Scientist: How does a small helical binder cover a hydrophobic patch bordered by acidic loops? That is the problem at this site on a bacterial ester cyclase.

The target sequence is MESENEHDFDTTLATFSHPRYELIATGQVHDGEAAVREYFRASRSSFPDQRNELISLRHADDAVIVELWLLGTHLGRLGALEPTGRAFRTRMMAFFIFDDDGIVCERVYFNPGDILRQISV

The starting minibinder is LRKHYTKSQLIRLHKHFKRRLRNLKYVIIYMHFMGNKQIFDEAIKAYNEVAVDFKEVKRRLEKVQGGDN

This is the structural model for those sequences.
Amino acid sequence: MESENEHDFDTTLATFSHPRYELIATGQVHDGEAAVREYFRASRSSFPDQRNELISLRHADDAVIVELWLLGTHLGRLGALEPTGRAFRTRMMAFFIFDDDGIVCERVYFNPGDILRQISV
Amino acid sequence: LRKHYTKSQLIRLHKHFKRRLRNLKYVIIYMHFMGNKQIFDEAIKAYNEVAVDFKEVKRRLEKVQGGDN
Repeated sequence: MESENEHDFDTTLATFSHPRYELIATGQVHDGEAAVREYFRASRSSFPDQRNELISLRHADDAVIVELWLLGTHLGRLGALEPTGRAFRTRMMAFFIFDDDGIVCERVYFNPGDILRQISV
Repeated sequence: LRKHYTKSQLIRLHKHFKRRLRNLKYVIIYMHFMGNKQIFDEAIKAYNEVAVDFKEVKRRLEKVQGGDN
């Protein structure tokens, strides 16, 4: 399955002063360019059509906050779980934090149990 | 924006809006390369709204500091 996105992750990661991606619900932290790149790759492998539907964007002096629906279809292996072909739609908030040189961290809040429930047979 | 601000309030607002524009610019660039059209469009909308206020604060600051006297 081909991704609808052909964007260059190298350029995306250049918007960070230090790439860091935090998944609060699981306690996972992907710190550094290699770790963040691998996380994006693995996520797109499991859910090749992964995408967002925007609910709202808000901004503050040191943050940009995006509330959205996260959507995808289980079309690739997810850990030990073989693809089920089922779709998911779950609420997510993305919290962008900055210093003077770029994005310091993308911190996300979503319920991974909600995804697992929806894609399970 | 309020009708009247002190000079010190205008300096603070200038820093506030400048920081927001910078941060929104990073998000715009990030979302462009991620291919996220909906967030990209909304971030540009937010940037343009803040830019209007920023330009007005700059204008008021120059007036208070005697920029065109």

Colleague: It has to bury nonpolar surface without stranding charged groups away from water. Its first helix lies across the target's Val64, Phe96 and Phe98 and reaches the loops, while its second rests against Leu54 and Leu57. All the structures and binding outcomes here are predictions, with no measurements behind them.

Scientist: In the binder, Leu24 on the first helix rests on the target's His59, and Ala46 on the second grazes Leu57 and His59. Is binding lower or higher after L24A+A46I?

Colleague: Lower than the start, by prediction, and no reliable bound structure emerges. Alanine may lose packing or isoleucine may crowd the interface, but the two effects can't be separated.

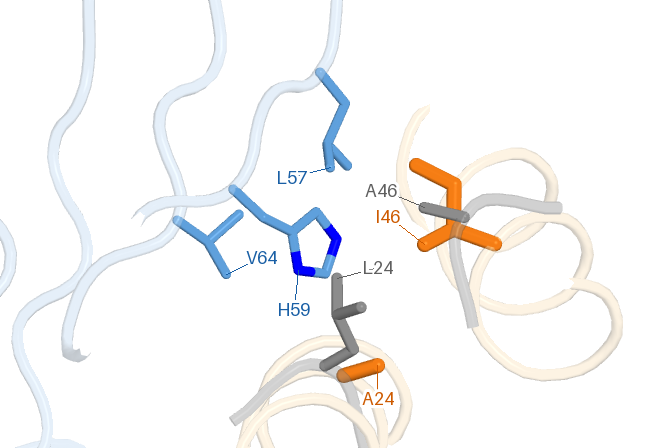
L24A+A46I is shown near target Leu57, His59 and Val64, with old side chains gray, new ones orange and target residues blue. Dashes in these pictures mark polar contacts in a single prediction; a bond that most other predictions lack is treated as absent in the text.

Scientist: The binder's Arg19 forms salt bridges with the target's Asp61 and Asp62, while its Asn23 hydrogen-bonds to the Asp61 backbone and touches Phe98. What consequence does R19M+N23V have?

Colleague: Predicted binding becomes much weaker, and the binder's placement is uncertain. Removing polar partners from an acidic loop may be costly, though this pair doesn't show which mutation matters.

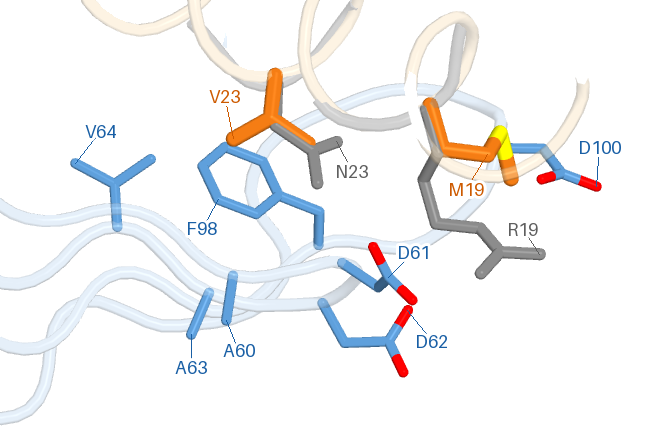
R19M+N23V is overlaid on the earlier pose, near target Asp61, Asp62 and Phe98.

Scientist: Asn36, in the loop between the binder's helices, only brushes the target's Asn52. Might N36D be expected to bind more poorly?

Colleague: Yes, far poorer binding is expected, with no dependable pose. So faint a contact doesn't explain that, although the new charge might be repelled by the target's nearby Glu53.

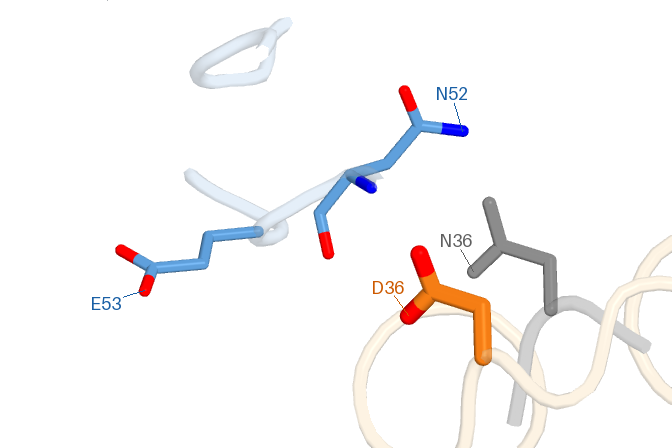
N36D is shown beside target Asn52 and Glu53.

Scientist: The binder's Arg20 hydrogen-bonds to the side chain and backbone of the target's His59, lies against Ala60 and forms a salt bridge with Asp61. So if I introduce R20M, does binding go down?

Colleague: Yes, it is predicted to drop. Methionine still touches His59, and the binder's Tyr30 gains packing against Glu106, but that apparently can't replace the hydrogen bonds and salt bridge.

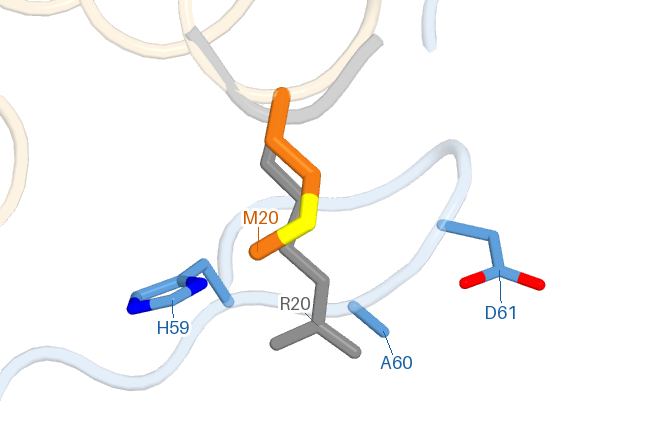
R20M is shown with target His59, Ala60 and Asp61.

Scientist: R20E swaps that same partner of His59 and Asp61 for glutamate. Should it be avoided?

Colleague: Yes, computed binding drops sharply. The new contacts can't be assigned, but a negative charge probably turns attraction to Asp61 into repulsion.

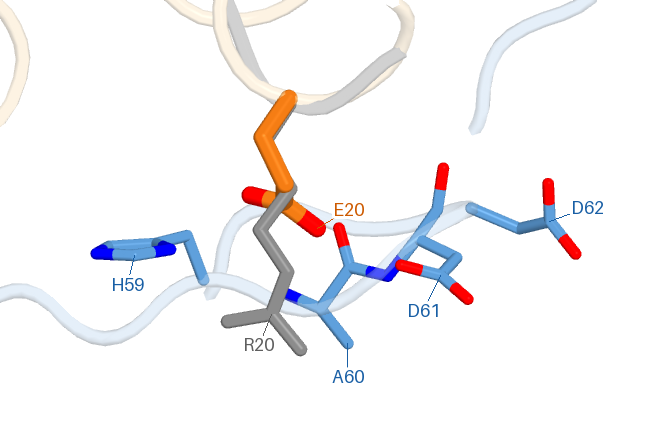
R20E is overlaid on the earlier pose, near target His59, Asp61 and Asp62.

Scientist: Met31, on the first helix, leans on the target's Phe96. Does the binder bind better with M31W?

Colleague: No, it is predicted to bind worse, with no trustworthy pose. A rigid indole may not fit where flexible methionine does.

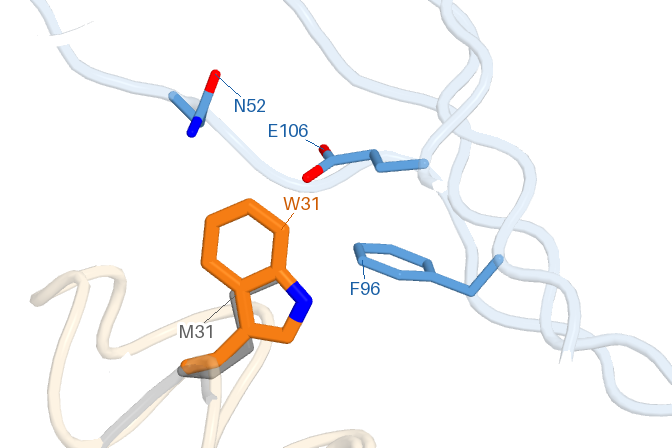
M31W is overlaid on the earlier pose, near target Asn52, Phe96 and Glu106.

Scientist: The binder's Val27 sits against the target's Val64 and Phe98. Is binding lower or higher after V27W?

Colleague: Far lower in the prediction, which gives no clear bound arrangement. Tryptophan is probably too large for this spot in the middle of the interface. The start remains the best design so far.

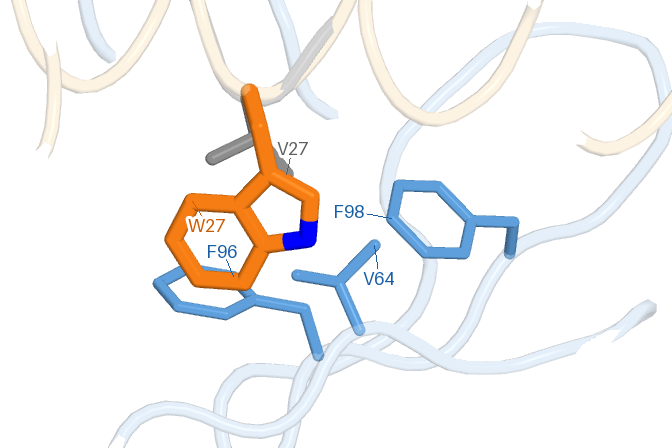
V27W is overlaid on the earlier pose, near target Val64, Phe96 and Phe98.

Scientist: Phe33, near the end of the first helix, touches the target's Thr11 and Thr12, and its backbone hydrogen-bonds to His7. Gln38, on the second, touches the target's Leu54 and bonds to its backbone. What does F33N+Q38M do to binding?

Colleague: Predicted binding becomes stronger, so both mutations carry forward. Asn33 keeps the threonine contacts and hydrogen-bonds to the Thr11 backbone instead of His7. Met38 gives up its hydrogen bond and lies along Glu53 and Leu54. A polar residue may suit the threonines and methionine the leucine, but neither mutation earns the credit alone.

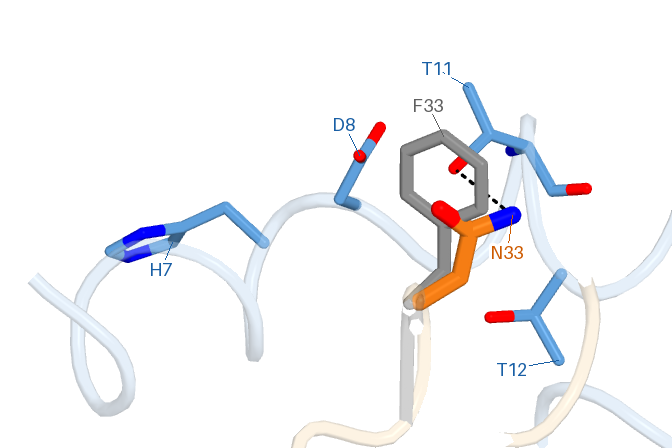
F33N is shown with target His7, Asp8, Thr11 and Thr12.

Scientist: In that design, Tyr26 contacts the target's Phe98, Asp101, Gly102 and Ile103, and hydrogen-bonds to the Asp101 backbone. Might Y26R bind more poorly?

Colleague: No, similar binding is expected. Arginine still meets Phe98 and Gly102 and bonds to the backbones of Asp99 and Asp100, perhaps offsetting the lost ring. Tyr26 stays.

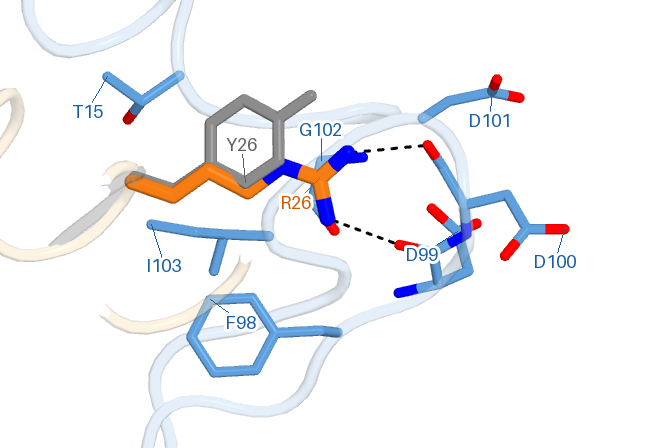
Y26R is shown with target Phe98, Asp99, Asp100, Asp101 and Gly102.

Scientist: The binder's Met34 rests on the target's Thr12. If I introduce M34E, does binding go down?

Colleague: No, it holds steady in the prediction. Glutamate keeps that contact and adds a hydrogen bond to Thr12 and a salt bridge with Arg44. The cost of stripping water from a carboxylate may cancel those gains. Met34 is retained.

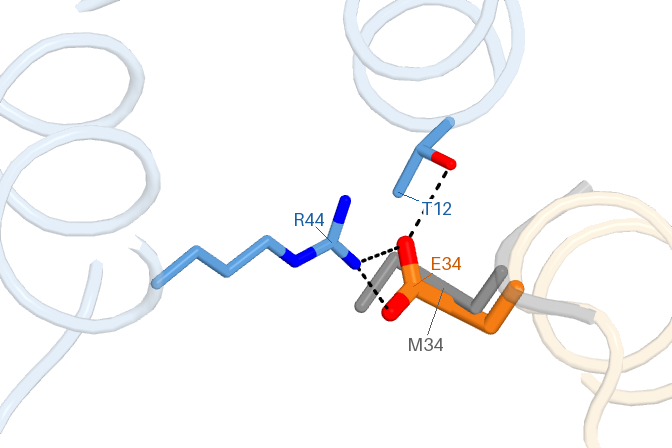
M34E is shown with target Thr12 and Arg44.

Scientist: The binder's Asn33 touches Thr11 and Thr12 and bonds to the Thr11 backbone. Should N33G be avoided?

Colleague: No, it boosts predicted binding and joins the best design so far. Gly33 makes a backbone-to-backbone hydrogen bond with the target's Asp8. The backbones of the binder's Tyr30 and Met34 now bond to Thr12, and Met34 reaches Phe9. Losing the side chain probably lets this end of the helix settle closer.

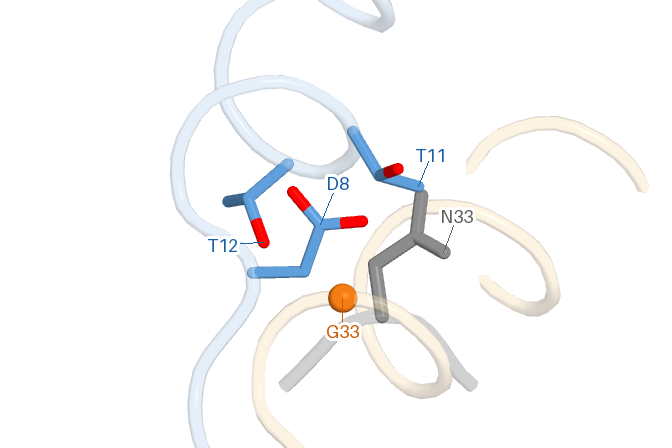
N33G is shown with target Asp8, Thr11 and Thr12.

Scientist: The binder's Arg19 now has a salt bridge with the target's Asp62. Is binding better with R19A?

Colleague: No, it is computed to be about the same, and Arg19 stays. Alanine hardly reaches Asp61, which suggests that the salt bridge contributes little.

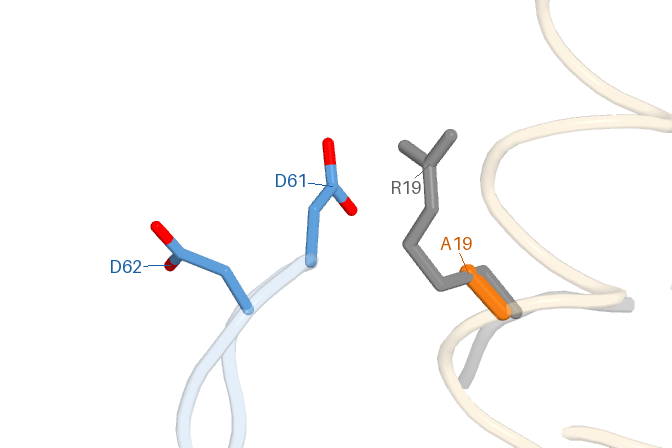
R19A is shown beside target Asp61 and Asp62.

Scientist: His16, on the first helix, hydrogen-bonds to the target's Asp61. Is binding lower or higher after H16S?

Colleague: Higher, as modelled, making this the best design so far. Serine keeps the bond, while the binder's Arg22 loses its packing against Asp100. A compact hydroxyl may serve Asp61 with less strain, but the contacts don't explain the gain.

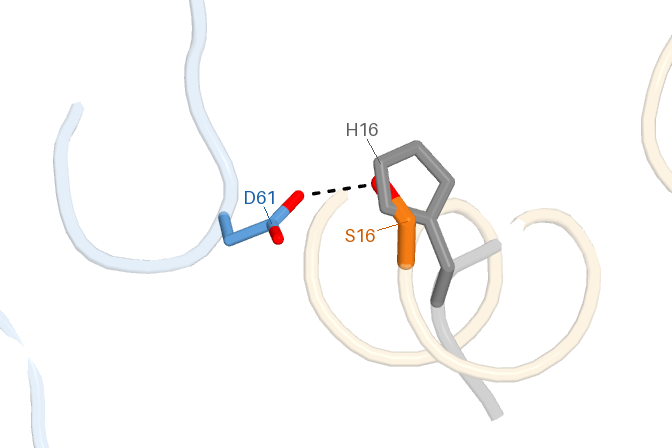
H16S is shown with target Asp61.

Scientist: The binder's Asn23 still bonds to the Asp61 backbone and touches Phe98. What consequence does N23L have?

Colleague: Predicted binding becomes weaker. Leucine meets the target's Asp62, Ala63 and Phe98 but can't make that hydrogen bond. Elsewhere in the binder, Arg19 gains contact with Asp61 and Arg22 bonds to the Asp100 backbone, while Tyr26 loses packing against Asp101 and Ile103. Asparagine's bond probably helps position the helix, which would also fit R19M+N23V.

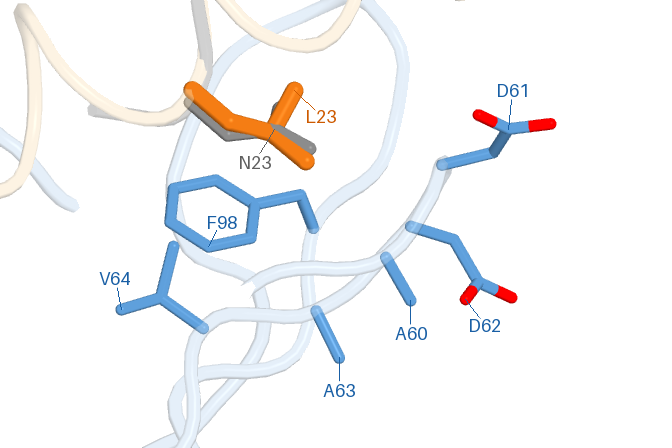
N23L is shown with target Asp61, Asp62, Ala63 and Phe98.

Scientist: In the best design so far, Arg19 only skims the target's Asp61 and Asp62, and Met38 lies on Glu53 and Leu54. Might R19K+M38L bind more poorly?

Colleague: No, binding is expected to be similar, and neither mutation is kept. Lysine touches Asp61, leucine just grazes Asn52 and Leu54, and Gly33 loses its bond to Asp8. These changes may be minor or may offset each other.

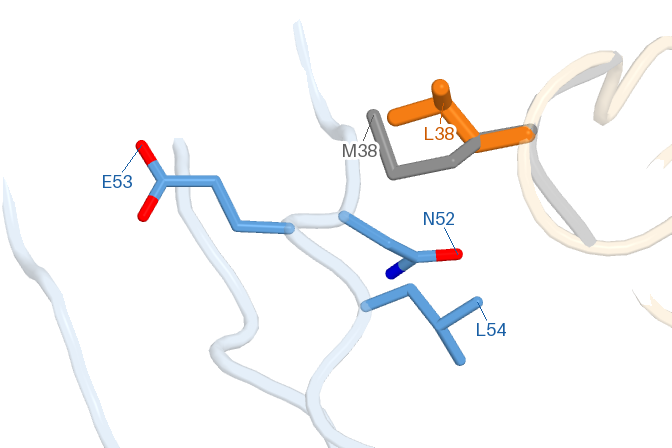
M38L is shown with target Asn52, Glu53 and Leu54.

Scientist: R19V+L24V changes that same loosely engaged arginine and the leucine resting on the target's His59. Does binding go down?

Colleague: No, predicted binding holds steady. Val19 touches Asp61, Val24 keeps the His59 contact, and the binder's Arg22 gains packing against Asp100 and a bond to the Asp99 backbone. Valine seems large enough to cover His59, but the pair isn't carried forward.

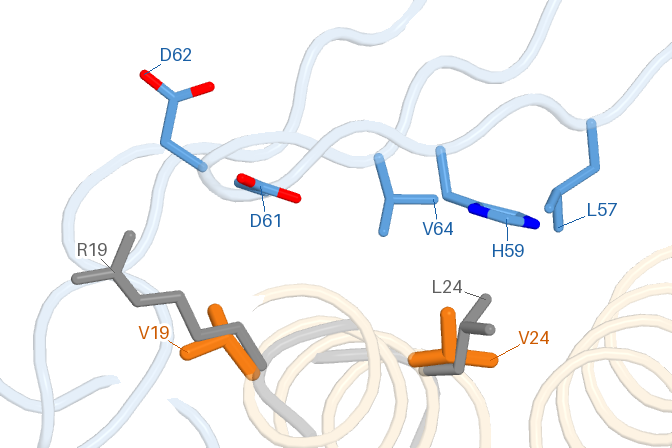
R19V+L24V is shown with target His59, Asp61, Asp62 and Val64.

Scientist: Which design is best overall?

Colleague: The one carrying H16S+F33G+Q38M relative to the start. It is predicted to bind far better, with a confidently modelled interface.

Its sequence is LRKHYTKSQLIRLHKSFKRRLRNLKYVIIYMHGMGNKMIFDEAIKAYNEVAVDFKEVKRRLEKVQGGDN

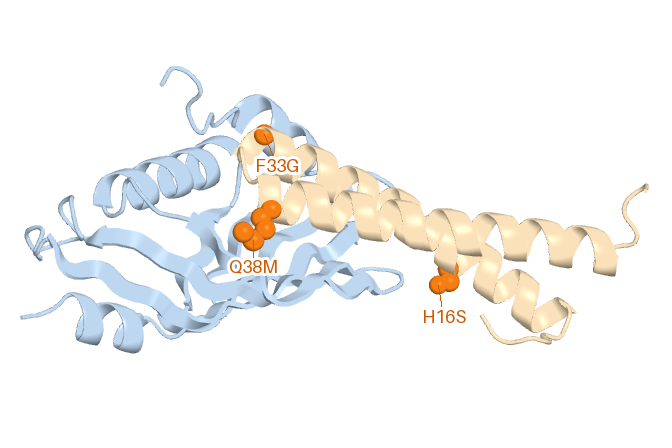
The whole final complex is shown with the target pale blue, the binder pale orange and side chains that differ from the start as orange spheres.

Scientist: So what does this target want from a binder?

Colleague: At the target's His59 and Asp61, the predictions favor polar partners: Ser16, a positively charged Arg20, and Asn23 bonding to the backbone. Over the hydrophobic patch they favor modest nonpolar side chains, Val27 and Met31, beside Tyr30, which is never varied but lies on the target's Phe96 and bonds to Glu106. At binder position 33 they favor glycine, apparently allowing backbone bonds to the target's Asp8 and Thr12. On the second helix, Met38, Ile39 and Glu42 cover the target's Leu54, Val66 and Leu57.

Binder position 19 looks permissive, and Val24, Arg26 and Glu34 appear tolerated, so an extra salt bridge is no assurance of a gain. The predictions argue against tryptophan at 27 or 31, negative charge at 20 or 36, the L24A+A46I pair, and trading the polar bonds at 20 or 23 for hydrophobic contact.